Our target was a helix-turn-helix transcriptional regulator from Staphylococcus.

Here is its sequence: MENHVKKFRTRNNWNQEELAKKVDVSRQIISLIERNRLIPSVIVATKIAKNFSINVENLFILEDKE

And here is the starting nanobody, numbered sequentially rather than by an antibody scheme: EVQLVESGGGLVQAGESLRLSCAASGSISGFLYMGWYRQPPGKQREGVAAILFDVLLKYAESVKGRFAISKANAKNTVYLQMNSLRPEDTAVYYCKVWQQVDQYWGQGTQVTVSS

The predicted pose of the binder on its target:
Amino acid sequence: MENHVKKFRTRNNWNQEELAKKVDVSRQIISLIERNRLIPSVIVATKIAKNFSINVENLFILEDKE
Amino acid sequence: EVQLVESGGGLVQAGESLRLSCAASGSISGFLYMGWYRQPPGKQREGVAAILFDVLLKYAESVKGRFAISKANAKNTVYLQMNSLRPEDTAVYYCKVWQQVDQYWGQGTQVTVSS
């Protein structure tokens, strides 16, 4: 399973540190999430989705592995 | 460390149903993701269905309307109900769980659908 965090973050012209501040986590946590090395808690995932103005379910992808 | 116990695979005829189970053994808390992947003969492993945060359900387009993922209360067991099976659903099915950084895979179970 993958996510759209990097896609939406870059679409907003935010670097990882800016997103990290908006959702109250370290930049390292954002980096791990974007690299599919950490799945965020529901609280963190919801904050990220709110900052992108999307539903949290649209943050995650279950398509073929790429 | 998480141990996964898969069951329910087998040989069935097209149009029939199977139910796969994936139980995480031992004391487990904080599952954020539980799901199913499959590897058809000669093809790459692909995502089939997942439950995220216990409530968000995701399906591959090829199985929408035919497969249903669910979980059992109290056991952190995930099921894959597979209805209207087709020969194209023939694959080794893998259970996966993800606890923040740690990802665990089951050994896989063979599902074979004959015409």

Nothing was measured in a lab; every structure and every outcome was a computed prediction.

## Trial 1: L32I/L52P/L56I

The starting design was our reference, meaning the best so far, and L32I/L52P/L56I replaced three of its leucines. L32 in CDR1 lay against target I39. In CDR2, L52 touched target M1, I39 and F60, and L56 touched target E57.

The variant's predicted affinity sank below that of the reference. It could not be placed reliably on the target, so we can only suspect that proline, which restricts the backbone, distorted CDR2.

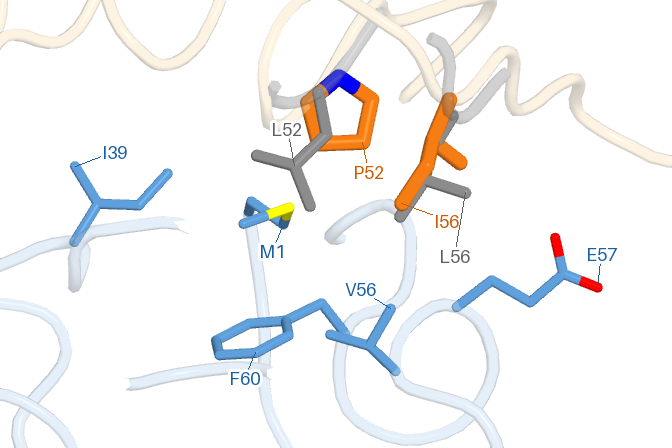
Binder mutations L52P/L56I are shown with target M1, I39, E57 and F60, with old side chains in gray, new ones in orange and target residues in blue. Here and below, any dashes link polar atoms that lie close in one sampled model; the discussion ignores those that don't recur across predictions.

## Trial 2: A50L/L52A/L56V

Next came A50L/L52A/L56V, all in CDR2. Binder A50 only grazed target L62, while L52 met target M1, I39 and F60, and L56 met target E57.

With the reference as the baseline, these mutations sharply lowered predicted affinity. No dependable binding arrangement emerged. Alanine at 52 may have left a hydrophobic gap that the added bulk at 50 could not fill.

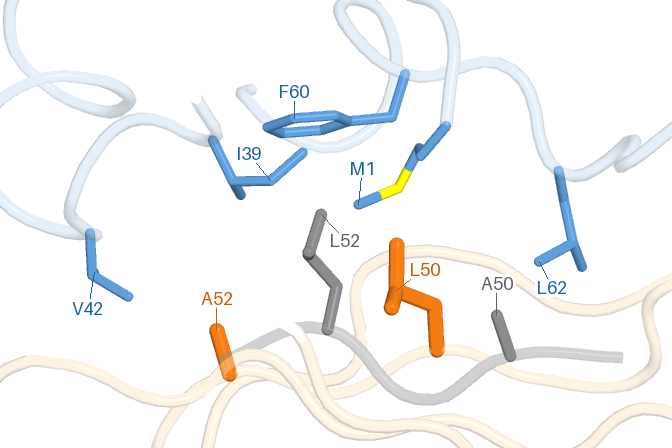
Binder mutations L52A/A50L appear with target M1, I39, F60 and L62.

## Trial 3: Y33F/W98Y

Y33F/W98Y exchanged aromatic rings. Y33 in CDR1 rested on target M1, and W98 in CDR3 spread across the target loop of N36, R37, L38 and I39.

In terms of predicted binding, the variant was impaired. F33 still met target M1, but Y98 reached only I39, which binder L52 no longer touched. Gains elsewhere, including a salt bridge from binder K96 to target D64, did not compensate. The smaller ring at 98 was the likelier cause, though neither mutation was tested alone.

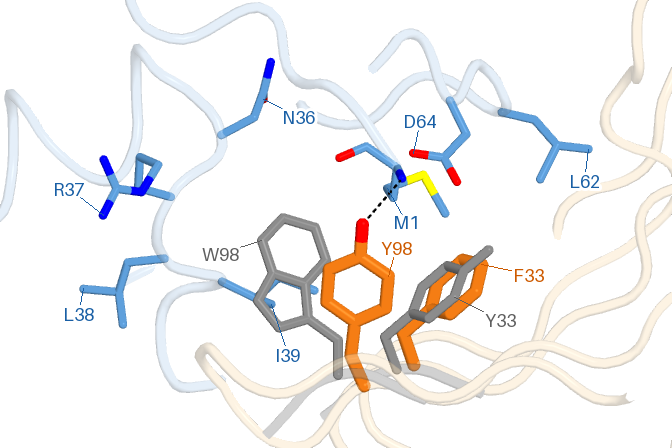
Binder mutations W98Y/Y33F appear with target M1, N36 through I39, and D64.

## Trial 4: F53M/W98E/V101S

Now consider F53M/W98E/V101S. F53 in CDR2 nestled among target S41, V42, A45 and F60. In CDR3, W98 covered target N36 through I39, and V101 leaned on target L38.

As far as computed binding went, the combination was highly detrimental. The nanobody's position became uncertain. Flexible methionine, charged glutamate and small serine presumably made poor substitutes for two broad rings and a nonpolar branch.

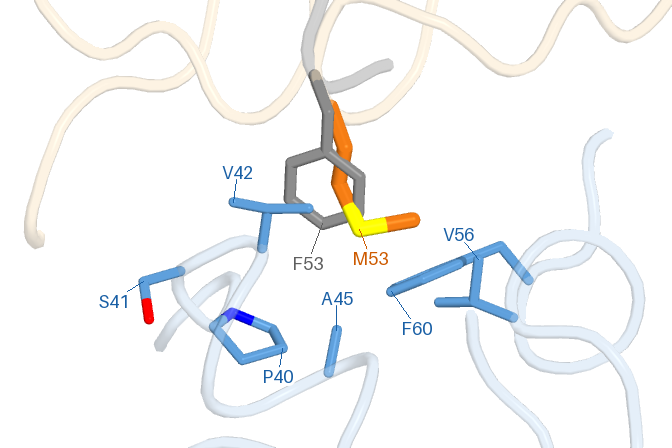
Binder mutation F53M is laid onto the earlier design's pose, beside target S41, V42, A45 and F60.

## Trial 5: Y33W/L56V/K96G

Y33W/L56V/K96G involved all three CDRs. Binder Y33 contacted target M1, L56 contacted target E57, and K96 just brushed target M1.

This variant's modelled affinity fell short of the reference, and its contacts could not be trusted. Tryptophan may have crowded target M1, or glycine may have loosened the base of CDR3.

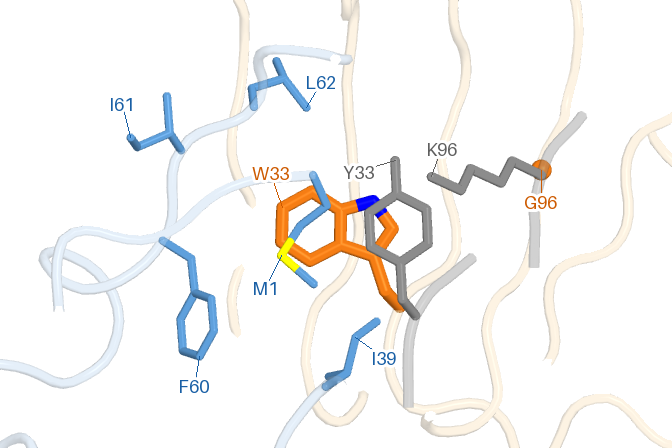
Binder mutations Y33W/K96G appear with target M1, I39, F60 and L62.

## Trial 6: F53S/W98Y

F53S/W98Y returned to two of the binder's rings: F53, seated against target S41, V42, A45 and F60, and W98, lying along target N36 through I39.

Relative to the reference, the pair greatly reduced expected affinity, and no clear binding mode remained. W98Y had also appeared in the milder loss of trial 3, which hinted that a small polar serine was particularly ill suited to the largely nonpolar patch facing position 53.

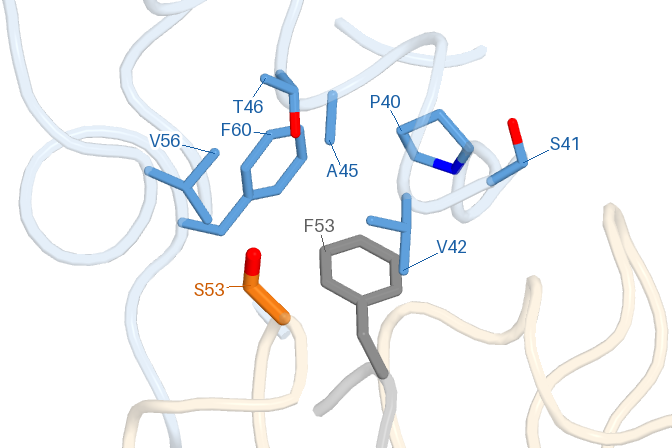
Binder mutation F53S appears with target S41, V42, A45 and F60.

## Trial 7: L52I/K58Y

L52I/K58Y stayed within CDR2. Binder L52 touched target M1, I39 and F60, while K58 hydrogen-bonded to the target backbone at E57 and F60.

Binding-wise, the variant was predicted to be severely impaired. Its placement was unreliable, but chemistry offers a guess. Lysine's flexible, charged tip can donate hydrogen bonds to several carbonyls at once, which a rigid tyrosine would struggle to imitate.

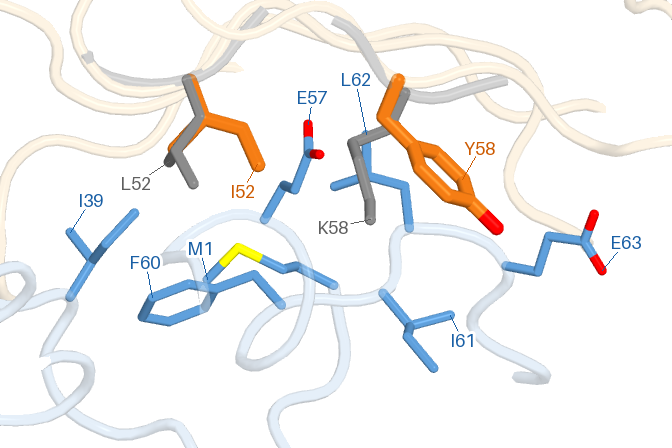
Binder mutations K58Y/L52I appear with target M1, I39, E57 and F60.

## Trial 8: L32F/L52G

L32F/L52G enlarged one binder leucine and removed the side chain of another. Both had touched target I39, and L52 had also reached target M1 and F60.

For predicted binding, this trade was very damaging, and the complex had no convincing geometry. Glycine probably gave up hydrophobic contact and made CDR2 floppier, in ways that a ring in the neighbouring loop could not repair.

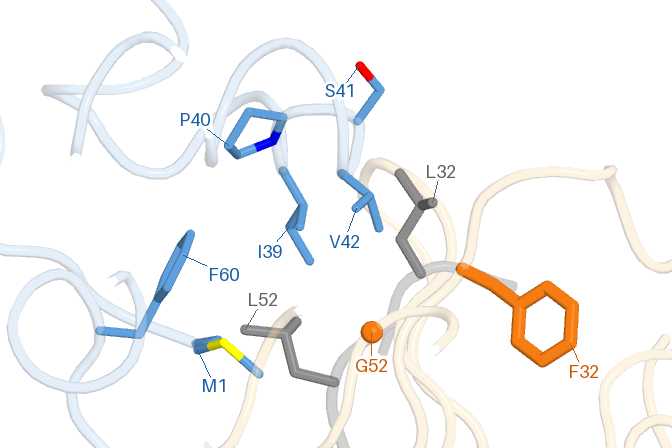
Binder mutations L52G/L32F appear with target M1, I39, P40 and F60.

## Trial 9: L52F/L56A/Y59L

L52F/L56A/Y59L redistributed bulk along CDR2. Binder L52 sat against target M1, I39 and F60, L56 sat against target E57, and Y59 skimmed target L62.

The variant's computed affinity dropped far below that of the reference. Without a trustworthy structure, the cause stayed open. A ring might have fitted badly at 52, and alanine at 56 might have been too short to reach the target.

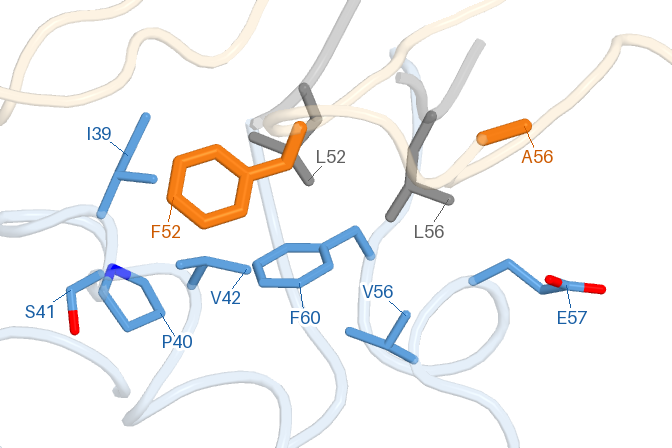
Binder mutations L52F/L56A appear with target I39, V42, E57 and F60.

## Trial 10: L32F/L52F/Y59R

In L32F/L52F/Y59R, both binder leucines beside target I39 became phenylalanines. L52 had also met target M1 and F60, and Y59 had lightly touched target L62.

Set against the reference, the mutations lowered predicted affinity. F32 and R59 made no consistent contact, and F52 kept target M1 and I39 but missed F60. Binder F31 picked up target P40 and S41, while the hydrogen bonds from binder Y37 to target M1 and from binder K58 to target E57 disappeared. The larger rings may have nudged the interface out of register.

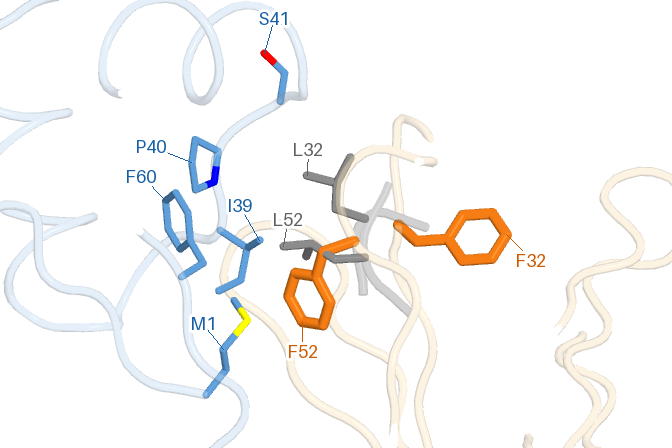
Binder mutations L52F/L32F appear with target M1, I39, P40, S41 and F60.

## Trial 11: L32R/Y59R/W98Y

L32R/Y59R/W98Y brought in two positive charges and a smaller ring. Beforehand, binder L32 touched target I39, Y59 grazed target L62, and W98 spanned target N36 through I39.

In modelled binding, the variant was weakened. R32 did hydrogen-bond to the backbone of target I39 and lay along I39, P40 and S41. But Y98 again held only I39, and binder Y37 lost its bond to target M1. Those losses may have masked a useful change at 32.

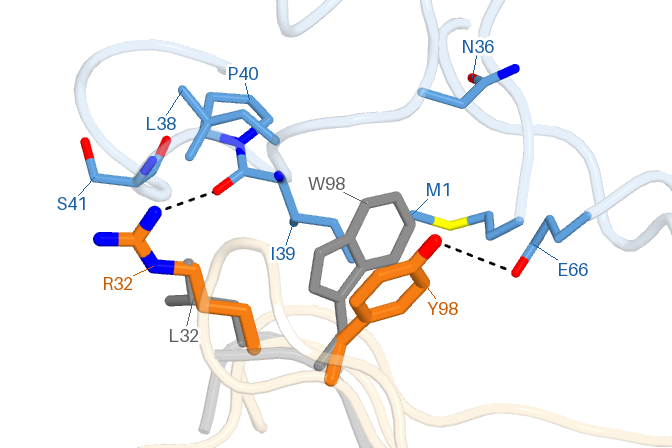
Binder mutations W98Y/L32R appear with target N36, L38, I39, P40 and S41.

## Trial 12: L52Q/K58D/W98K

Then came L52Q/K58D/W98K. Binder L52 had faced target M1, I39 and F60, K58 had bonded to the backbone of target E57 and F60, and W98 had covered target N36 through I39.

Where predicted binding was concerned, the set was strongly detrimental, leaving no credible placement. Polar replacements probably suited the hydrophobic contacts poorly, and a negatively charged aspartate cannot donate hydrogen bonds as lysine does.

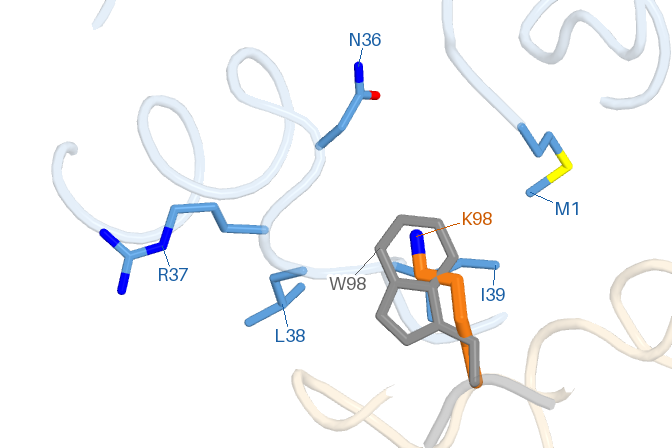
Binder mutation W98K is laid onto the earlier design's pose, beside target M1 and N36 through I39.

## Trial 13: L32H/F53W/V101I

L32H/F53W/V101I made a change in each CDR. Binder L32 touched target I39, F53 sat among target S41, V42, A45 and F60, and V101 met target L38.

The variant's predicted affinity rose above that of the reference, so it became the new reference, carrying all three mutations forward. H32 hydrogen-bonded to the backbone of target I39 and P40 and lay against I39 through S41. W53 kept the old ring's contacts, reached target V56 and bonded to the backbone of target P40. I101 stayed on target L38, and binder Y33 gained contact with target I39.

Histidine and tryptophan both combine a flat surface with a hydrogen-bond donor, which plausibly suited a site where exposed backbone runs beside nonpolar side chains. Still, the trial could not apportion the credit.

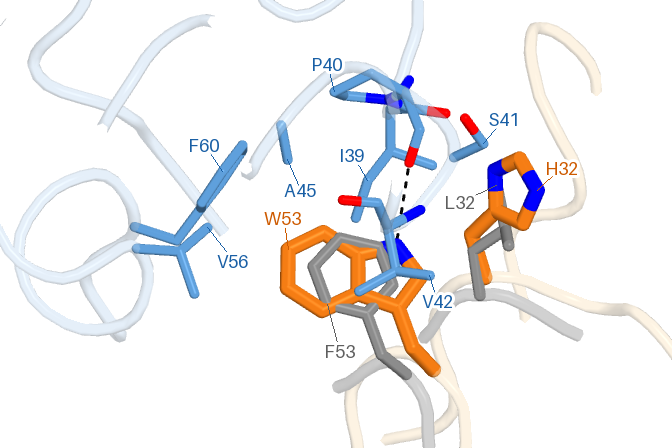
Binder mutations F53W/L32H appear with target I39, P40, S41, V42, A45, V56 and F60.

## Trial 14: Y33L/Q100D

On that background came Y33L/Q100D. Binder Y33 now touched target M1 and I39, and Q100 in CDR3 shared a backbone-to-backbone hydrogen bond with target I39.

With the new reference as the baseline, the pair raised predicted affinity. Both mutations were kept, and this design became the reference. L33 and D100 made the same contacts as their predecessors, so the contacts did not explain the gain. Leucine might have fitted its nonpolar neighbours better, or aspartate might have complemented the positive charge of target R37, though no such salt bridge appeared.

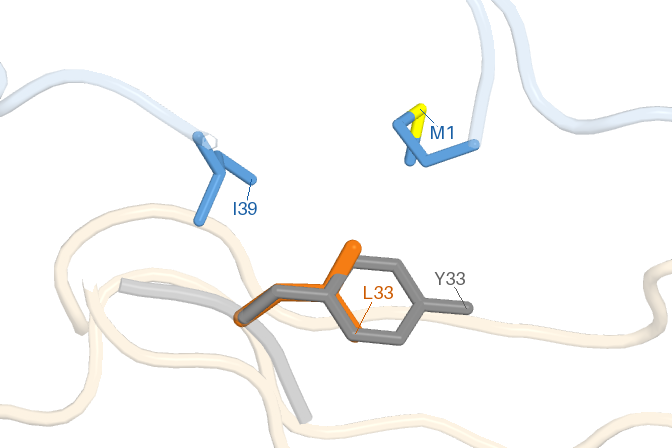
Binder mutation Y33L appears with target M1 and I39.

## Trial 15: L33G/L52F/Y59F

L33G/L52F/Y59F followed. In the reference, binder L33 lay against target M1 and I39, L52 by now touched only M1, and Y59 brushed target L62.

Binding-wise, the variant was computed to be much poorer. G33 had no lasting contact, while F52 and F59 kept their predecessors' partners. Binder W98 let go of target N36 and R37, and Y37 traded its hydrogen bond to target M1 for contacts with target L62 and E66. Emptying position 33 while enlarging 52 may have tilted the nanobody.

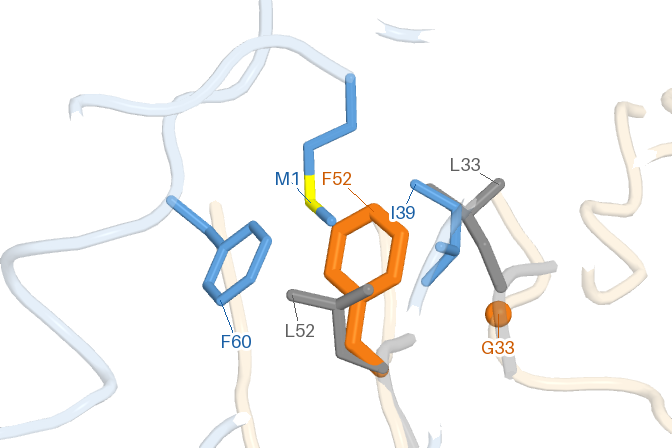
Binder mutations L52F/L33G appear with target M1, I39 and F60.

## Trial 16: K58R/Y59F/D100L

Now take K58R/Y59F/D100L. Binder K58 bonded to the backbone of target E57 and F60 and rested on target L62, which Y59 grazed. The backbone of D100 paired with that of target I39.

As for expected binding, these mutations were detrimental. R58 retained only the bond to target E57, and F59 still grazed L62. L100 kept its backbone bond and added contact with target L38, but binder Q103 lost its hydrogen bond to target N36. Arginine's broader tip may have fitted less well than lysine's, and removing the aspartate may also have mattered.

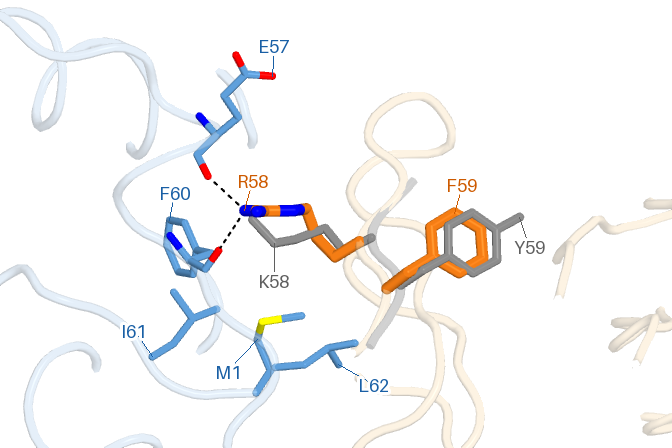
Binder mutations K58R/Y59F appear with target E57, F60 and L62.

## Trial 17: H32N/W53F/Q99R

H32N/W53F/Q99R revisited the region around target P40. Binder H32 bonded to the target backbone at I39 and P40, W53 bonded to P40 while covering the patch around target V42 and F60, and Q99 in CDR3 skimmed target I39.

The variant's predicted affinity stayed about level with that of the reference, which was retained. N32 still touched target I39 and bonded to P40. F53 gave up target V56 and the P40 bond, and R99 remained peripheral. Tryptophan therefore seemed dispensable at 53 in this setting, perhaps because an aromatic ring remained and position 32 still engaged the backbone.

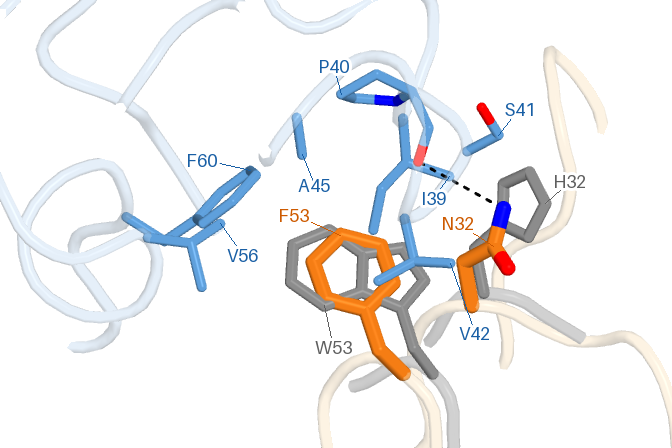
Binder mutations W53F/H32N appear with target I39, P40, V42, V56 and F60.

## Trial 18: A50G/L52F

A50G/L52F removed a methyl group and added a ring in CDR2. Binder A50 had made glancing contact with target M1 and L62, and L52 had rested on M1.

Compared with the reference, the pair cut modelled affinity steeply. Yet F52 reached target M1, I39 and F60, so more contact did not mean a better design. G50 grazed only target L62, and binder Q103 lost its bond to target N36. These changes hardly explained so large a drop, although glycine may have destabilized the start of CDR2.

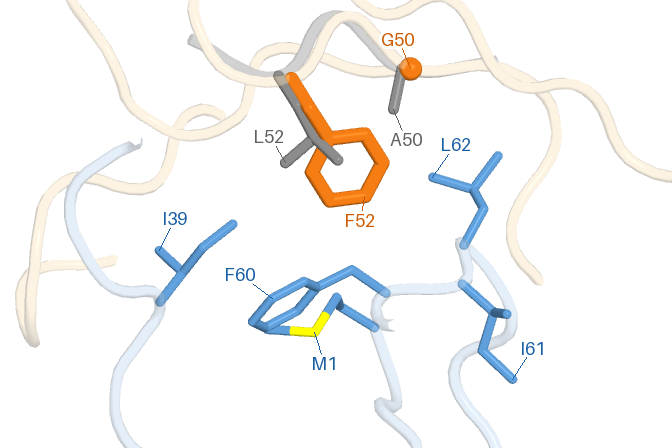
Binder mutations L52F/A50G appear with target M1, I39, F60 and L62.

## Trial 19: L52F/D100L

L52F/D100L altered binder L52, which touched target M1, and D100, whose backbone bonded to that of target I39.

In predicted binding, the variant was impaired. F52 met target M1 and I39, and L100 preserved the backbone bond, but binder Q103 again lost its link to target N36. Each mutation had appeared only in losing combinations, so either the ring's bulk or the missing negative charge could have been responsible.

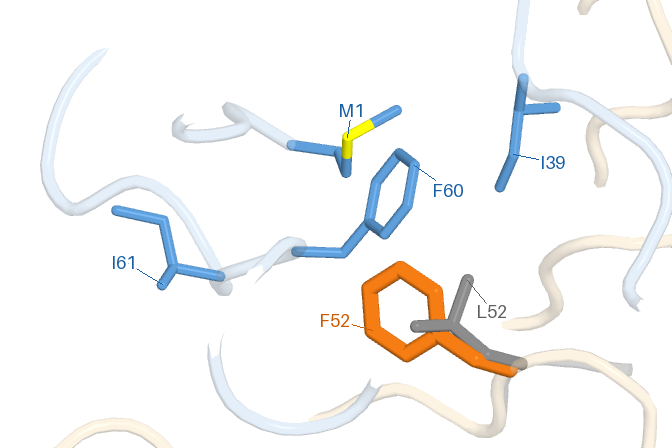
Binder mutation L52F appears with target M1, I39, F60 and I61.

## What this target wants

The best design overall came from trial 14. It carried L32H/Y33L/F53W/Q100D/V101I and was predicted to bind far better than the start, although its modelled interface was only moderately certain.

Here is its sequence: EVQLVESGGGLVQAGESLRLSCAASGSISGFHLMGWYRQPPGKQREGVAAILWDVLLKYAESVKGRFAISKANAKNTVYLQMNSLRPEDTAVYYCKVWQDIDQYWGQGTQVTVSS

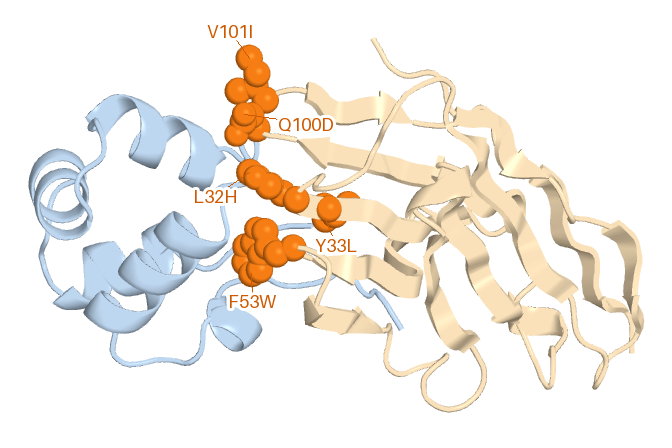
The whole final complex is shown with the target in pale blue, the binder in pale orange and the side chains that differ from the start as orange spheres.

So what should you take away? The predictions favored a binder that covered the target's nonpolar side chains while hydrogen-bonding to its exposed backbone. At binder position 32, that meant a polar residue such as histidine or asparagine reaching target P40. At 53, it meant tryptophan or phenylalanine against target V42, A45 and F60. They also favored tryptophan at 98 across target N36 through I39, and lysine at 58 for the backbone of target E57 and F60.

Around those anchors, the preferred side chains were aliphatic: leucines at 33 and 52 by target M1, leucine at 56 by target E57, and isoleucine at 101 on target L38. Position 100 held target I39 through its backbone, with aspartate in the best design. Binder Y37, G47 and Q103 added bonds to the target backbone at M1, E63 and N36, respectively.

The predictions disfavored combinations that replaced binder L52, L56, K58 or W98, even conservatively, along with those that removed the ring at 53 or put glycine or proline into the interface. Because every trial changed several residues, treat each of these preferences as an inference from combinations.